Designing a minibinder against alanine racemase

The target was alanine racemase from Campylobacterales, possibly a single domain of it.

Target sequence: MARILLNKNNLFYNLEAISQKATSKEKVAVVLKDNAYGHGIVEIAKLSCEFGIKKAVVRSVEDAQKIKDYFSYILILAPNVFHNYSHTFHIALNTLENIEKIPENSNVHIKIDTGMHRNGISIDDIEVAILGLLKQKANITGVFTHHKGADELSTNFFFQKELFPKQKLR

Starting binder sequence: DDIEIDVDDTSDALKKILDLLAGDVDFLNIEIDENGKPSEVYAQRRLEDNVIEVSSYEISEDGVVKLESKDKVELKPIFSVED

Folding the sequences together gives this model.
Amino acid sequence: MARILLNKNNLFYNLEAISQKATSKEKVAVVLKDNAYGHGIVEIAKLSCEFGIKKAVVRSVEDAQKIKDYFSYILILAPNVFHNYSHTFHIALNTLENIEKIPENSNVHIKIDTGMHRNGISIDDIEVAILGLLKQKANITGVFTHHKGADELSTNFFFQKELFPKQKLR
Amino acid sequence: DDIEIDVDDTSDALKKILDLLAGDVDFLNIEIDENGKPSEVYAQRRLEDNVIEVSSYEISEDGVVKLESKDKVELKPIFSVED
């Protein structure tokens, strides 16, 4: 009967290799997802924290809450509820329509859509996004893009794509 | 390589960085400092199943955006099948 094993040594090797290229562990974020094989985001979060990683990226607020005590920075890529969260949480602004929902003092990353899919804010609308967030008294902490179909990583967050889909084979 | 931005016009600076750098990578991030100015730029793209390329750019006080490093990272699998 097949089992899926988590190799702690290889995880730490990868985190070390990425950290060296990022010049410090403080610039590395781990992208955390549950997988179908029973290794949840909490398990990887604990090991990443043990290694010294300070930042994570998750899709949902629910996942951020599960791991909030392990990291000093958690970027939430697909927030569906806008609430006065911890200073640790950074929320992605994916559409101009969500600006009015942003609570005061929220940490926000503006997501830019460089394609035609309307998953993010157009480059042409970046000034409107900035002015709108300032009116909400939000803290703009970054601007990022990503291409659909790859791991969702920012340049301050390095994450190996291999953690989930490609690791189910030897 | 050298991208010149107006450090006093954050919106224009961001548009210029994005127009020139975002098209060739899987992921680009621009940090915004406490003064509302772009401060660091990072990019990543996948080259192979187990190889990523990471890039960092420096922004000078004069508004020059320069490639600081571009490196490949080879990754090991962290999950395996037993039995």

All structures and binding effects here are model predictions, and experiments might show something different.

Design 1 introduced I30Q and I78M into the binder and was disfavored by the calculation. Q30 kept the strand's backbone hydrogen bond to target V143. In the loop, I78 had rested against target L6, N10 and L11, whereas M78 kept L11 and reached toward S154 and T155 as the binder shifted. Either the polar glutamine or the loosened loop could have been responsible. The starting sequence remained the working design.

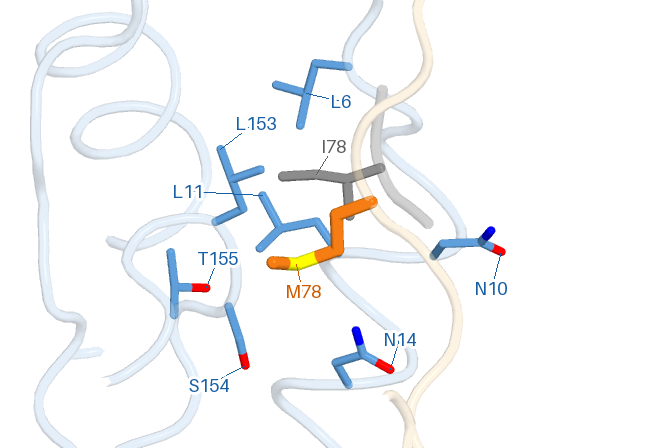
I78M near target L6, N10 and L11, with the old side chain gray, the new one orange and target residues blue. Throughout, dashed lines are the polar contacts of just the one model drawn; some don't hold up in repeat predictions, and the text doesn't count them.

Design 2, with L14Q, F27L and D83Q, was predicted to impair binding. The binder's helical L14 had touched target I126 and V143, but glutamine reached only I126. Binder F27 had spread across target F144, H146 and E152 to S154, of which leucine retained only H146. Q83 lost a faint contact with target M1. Reduced hydrophobic contact was a plausible cause, though no mutation was isolated.

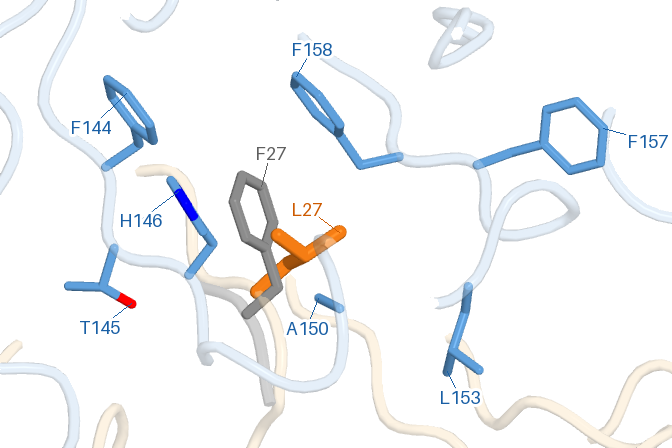
F27L near target F144, T145 and H146.

Design 3 paired F27V with Q44V and left predicted binding about the same. Binder V27 exchanged the ring's broad contacts for target T155, while V44 settled against target F157, which glutamine had only grazed. The aromatic ring therefore seemed dispensable, at least in this pairing. Neither mutation was kept.

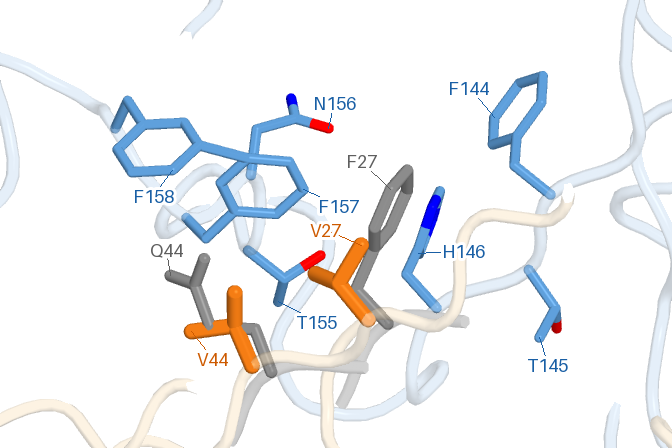
F27V and Q44V near target F144, T155 and F157.

With I32T and A43W, design 4 was less likely to bind, by the model. Binder I32 had covered target I140 through V143. Threonine kept the backbone pairing with T141 and added hydrogen bonds to the backbone of I140 and G142, but lost the nonpolar contact with I140 and V143. The new bonds may have been a poor trade, although bulky W43, which made no lasting target contact, could also have moved the binder.

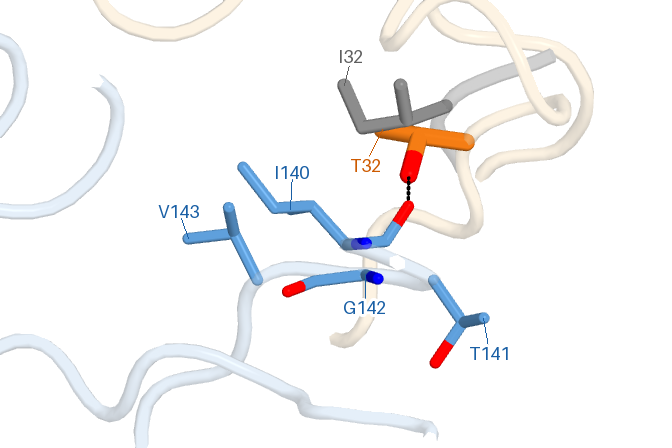
I32T beside target I140, T141, G142 and V143.

Design 5 carried F27M and L28S, and the calculation neither favored nor disfavored it. Binder M27 lay against target H146 and T155, a smaller footprint than the ring's. S28 preserved the backbone pairing with target T145 and formed further hydrogen bonds to it. These brought no net gain, and the working design stood.

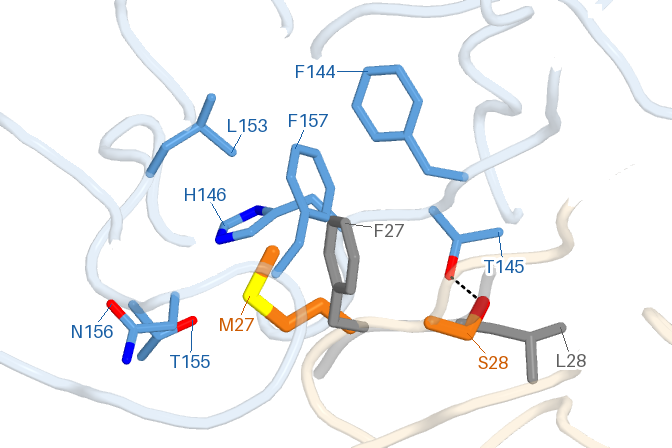
F27M and L28S near target T145, H146 and T155.

Design 6, combining F27E and I78K, was predicted to diminish binding greatly. The model could not place the binder reliably, so the new contacts were unknown. Both mutations put charges on formerly hydrophobic contact residues, one beside target F144 and the acidic E152, the other beside L6 and L11. Burying a charge without a partner is costly, which may explain the result.

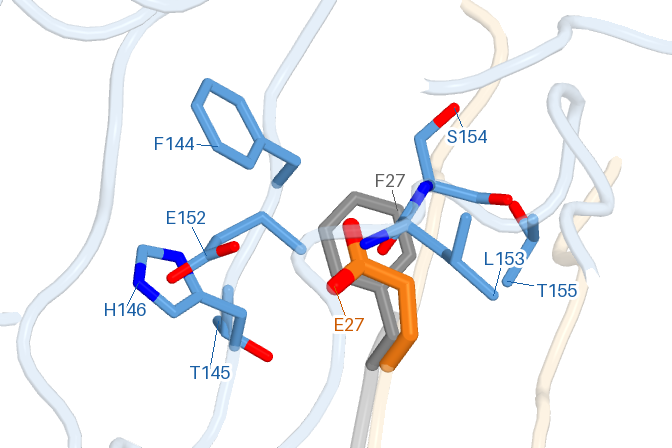
F27E laid onto the earlier design's pose, near target F144, H146 and E152.

The mutations of design 7, V41Y and E48K, were disfavored by the calculation. Neither position held a steady target contact before or after. The binder nevertheless moved, its S11 and K15 bonding to target E127 while its L18 left target I123. The contacts offered no clear explanation, and the effect may have been indirect.

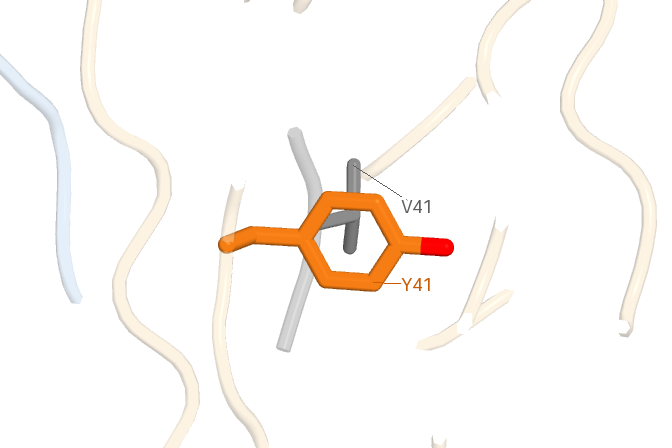
V41Y, with the old binder laid onto the new pose and no target residue close enough to draw.

Design 8 brought L28R, D71E and E82K, with little change in predicted binding. Binder R28 added hydrogen bonds to target T145, and E71 preserved the salt bridge to target K21. K82 lost the salt bridge to target R3 but kept its backbone pairing with R3 and its contact with L5. That charge pair thus appeared nonessential. The mutations were set aside.

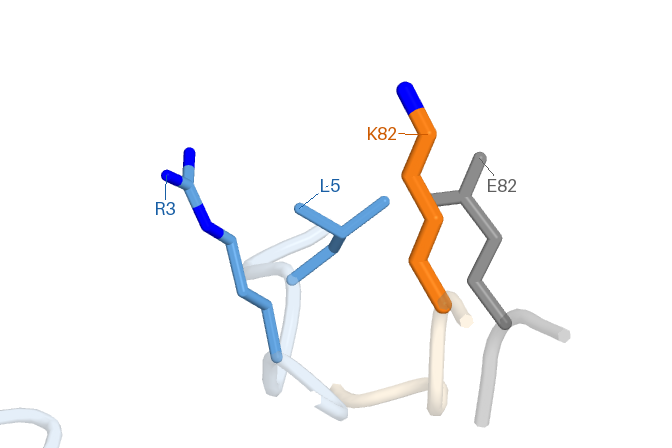
E82K beside target R3 and L5.

Design 9, with I30M, D49N and E74R, was about as likely to bind as the working design, by the model. Binder M30 kept the backbone bond to target V143 and added side-chain contact with it, although the helix shifted and binder L14 lost that same residue. N49 stayed clear of the target, and R74, like glutamate, only brushed target Y13. None was retained.

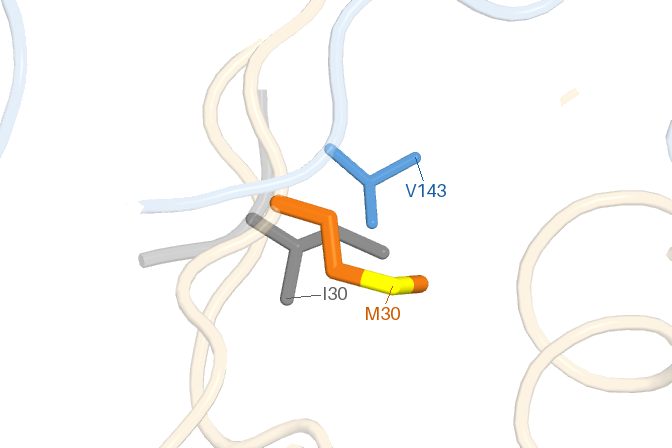
I30M beside target V143.

Design 10 combined F27K, E48K and D71E and was predicted to leave binding essentially unchanged. Binder K27 lay along target H146, A150 and F158 and hydrogen-bonded to the backbone of D151 and E152. Lysine's long chain and positive tip plausibly suited this acidic loop. E71 again paired with target K21. K48 remained out of contact, and its tolerance here pointed toward V41Y as the likelier problem in design 7. The working design was unchanged.

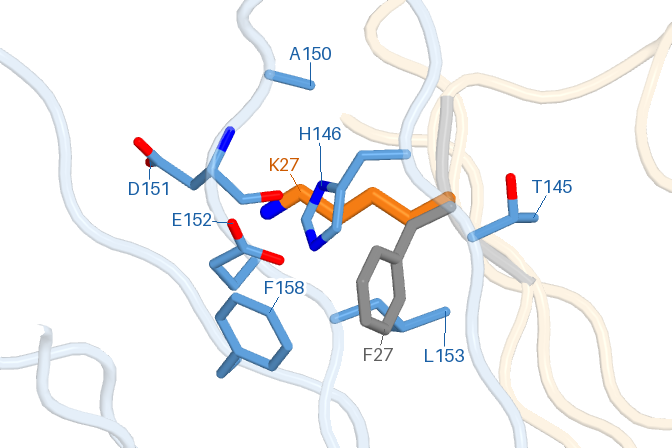
F27K near target H146, D151, E152 and F158.

Design 11 made Y42K and D83N and was predicted to improve binding. Binder Y42 had hydrogen-bonded to target K27 and touched T155 and N156, whereas K42 had no steady partner. Position 83 merely traded a glancing contact with target M1 for one with A2. The binder repositioned, but these contacts did not explain the gain. This became the working design, carrying both mutations forward.

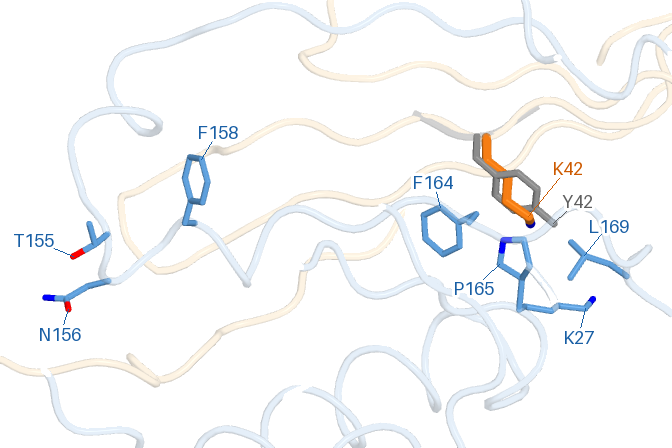
Y42K near target K27, T155 and N156.

Design 12 added Q44E and V54L, to no clear effect in the calculation. Binder E44 came faintly within reach of target L153 to T155, where glutamine had no steady contact. L54 skimmed target I18 and T155 as well as the K21 that valine had grazed. Such light contacts probably contributed little, and the pair was dropped.

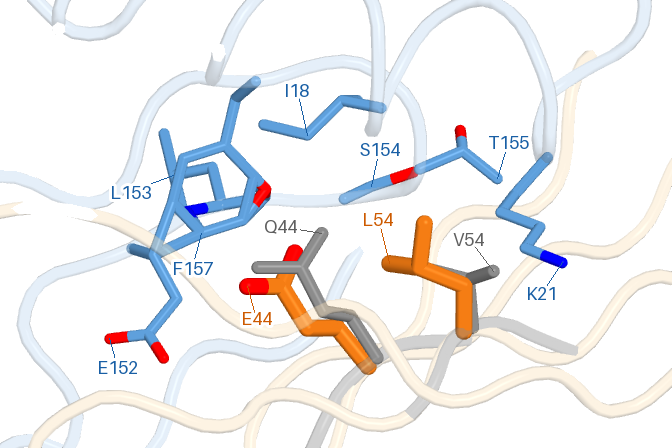
Q44E and V54L near target I18, K21 and T155.

In design 13, S69V and D71N left the modelled likelihood of binding much as it was. Binder V69 gained a contact with target T23. N71 still lay against target K21 and now hydrogen-bonded to its backbone, suggesting that a negative charge was unnecessary there. Design 11 remained the working design.

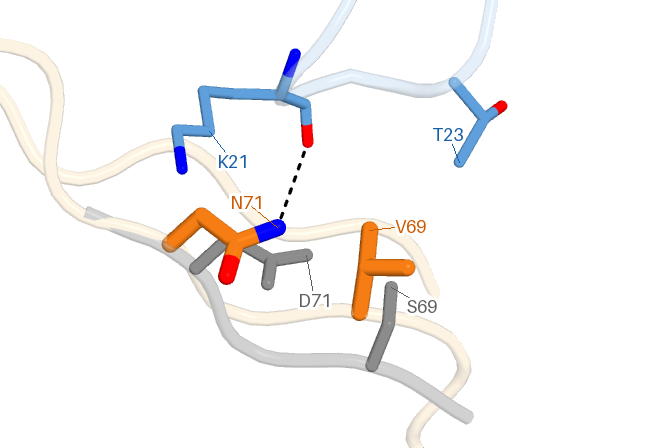
D71N and S69V beside target K21 and T23.

Design 14, with F27Y, L75M and F79E, was predicted to diminish binding. Binder Y27 kept target F144 and added H146, while M75 kept target N14 but lost I18. Binder F79 had nestled among target I4, L6, I44 and F159, and glutamate retained only I4. A carboxylate in that hydrophobic site was the likeliest culprit, though binder I32 also lost its backbone bond to target T141 as the complex rearranged.

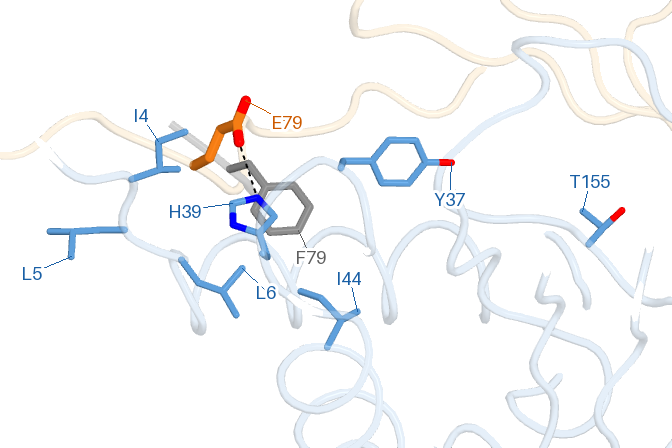
F79E near target I4, L6 and I44.

Design 15 introduced N29Q, E31L and Q44E and was favored by the calculation. Binder N29 had simply touched target F144. The longer glutamine kept that contact and formed hydrogen bonds to target Y73, H109 and N156. L31, like the glutamate it replaced, touched the target only lightly, and E44 hydrogen-bonded to the backbone of target F157. Because Q44E had brought no gain in design 12, the reach of Q29 was an attractive but unproven explanation. All three mutations entered the working design.

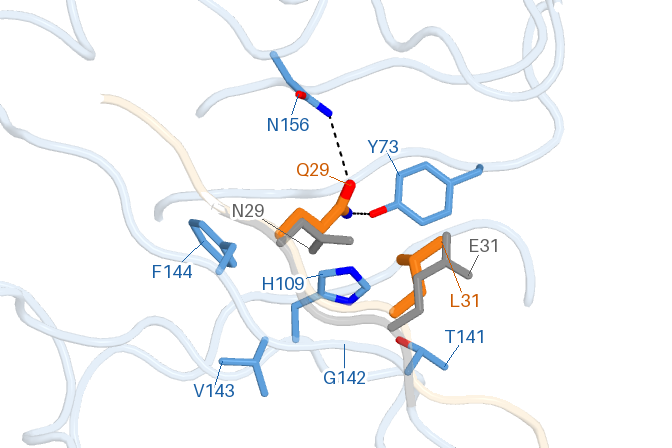
N29Q and E31L near target Y73, H109, F144 and N156.

Design 16, with S11A and D19Y, was predicted neither to boost nor to diminish binding. Binder A11 met target E127 just as serine had, so the hydroxyl seemed unneeded. Y19 firmed up a faint contact with target I123 and hydrogen-bonded to D124, without overall benefit. Neither was adopted.

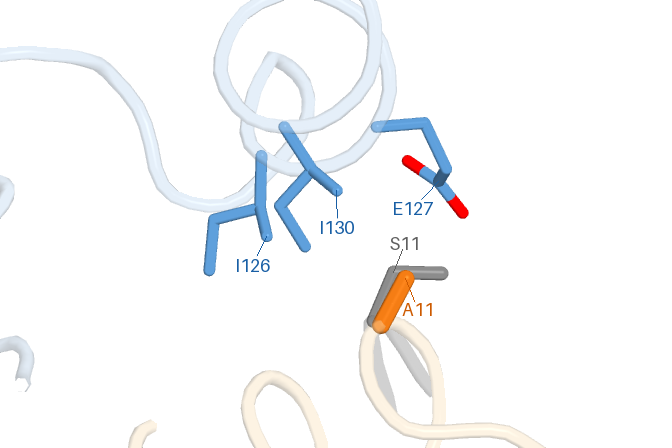
S11A near target I126, E127 and I130.

Design 17 made L14I and A43G and was roughly as likely to bind, by the model. Binder I14 preserved leucine's contacts with target I126 and V143, and position 43 still had no steady partner. Together with design 2, this suggested that hydrophobic character mattered more at position 14 than exact shape. The working design stayed as it was.

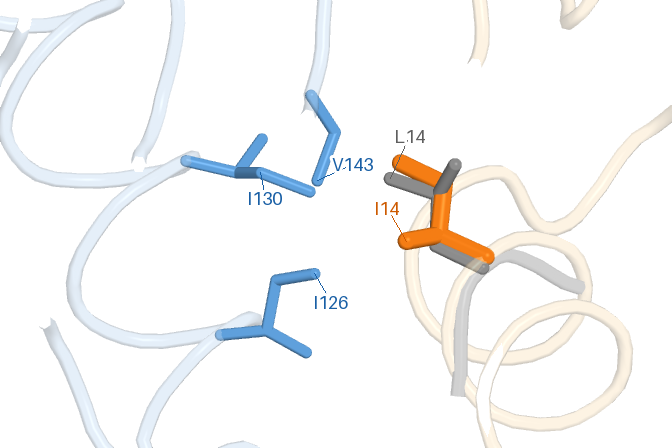
L14I near target I126, I130 and V143.

Design 18 carried I30T and P77V and was predicted to impair binding. Binder T30 and V77 kept their backbone hydrogen bonds to target V143 and N10, respectively, yet the binder shifted, and the contacts gave no direct explanation. Designs with polar glutamine or threonine at position 30 had both fared worse while methionine was tolerated, hinting at a nonpolar preference. Losing proline's rigidity might also have mattered.

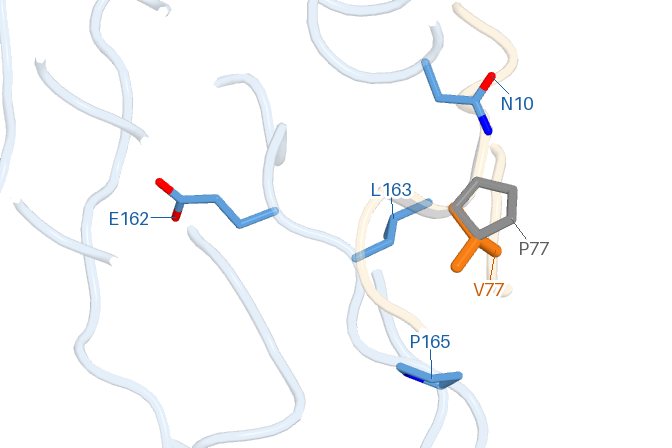
P77V near target N10, E162 and L163.

The best overall was design 15, which carried N29Q, E31L, Y42K, Q44E and D83N. It was predicted to bind better than the starting sequence, with a confidently modelled interface.

Final binder sequence: DDIEIDVDDTSDALKKILDLLAGDVDFLQILIDENGKPSEVKAERRLEDNVIEVSSYEISEDGVVKLESKDKVELKPIFSVEN

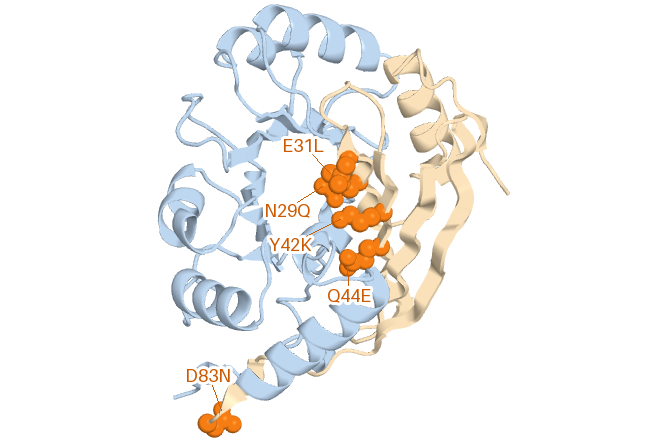
The final complex, with the target pale blue, the binder pale orange and side chains that differ from the start as orange spheres.

For this target, the predictions favored a binder built on two stretches of backbone pairing. Binder residues 26, 28, 30 and 32 paired with target H147, T145, V143 and T141, and residues 78, 80 and 82 with target N7, L5 and R3. Hydrophobic side chains supported this frame: leucine or isoleucine at 14 against target I126 and V143, isoleucine or methionine at 30, I32 beside target I140, L75 against target I18, and I78 and F79 over the patch around target I4, L6 and L11. The favored polar additions were Q29, reaching target Y73, H109 and N156, and E44, reaching the backbone of target F157, alongside lysine in place of tyrosine at 42.

Binder positions 27, 28, 71 and 82 accepted varied side chains, and extra hydrogen bonds did not reliably improve predicted binding. The predictions argued against polar or charged residues at 14, 30, 32, 78 and 79, and possibly against glutamate at 27 or bulky aromatics at 41 and 43. Since every design changed several residues at once, each of these preferences remained an inference.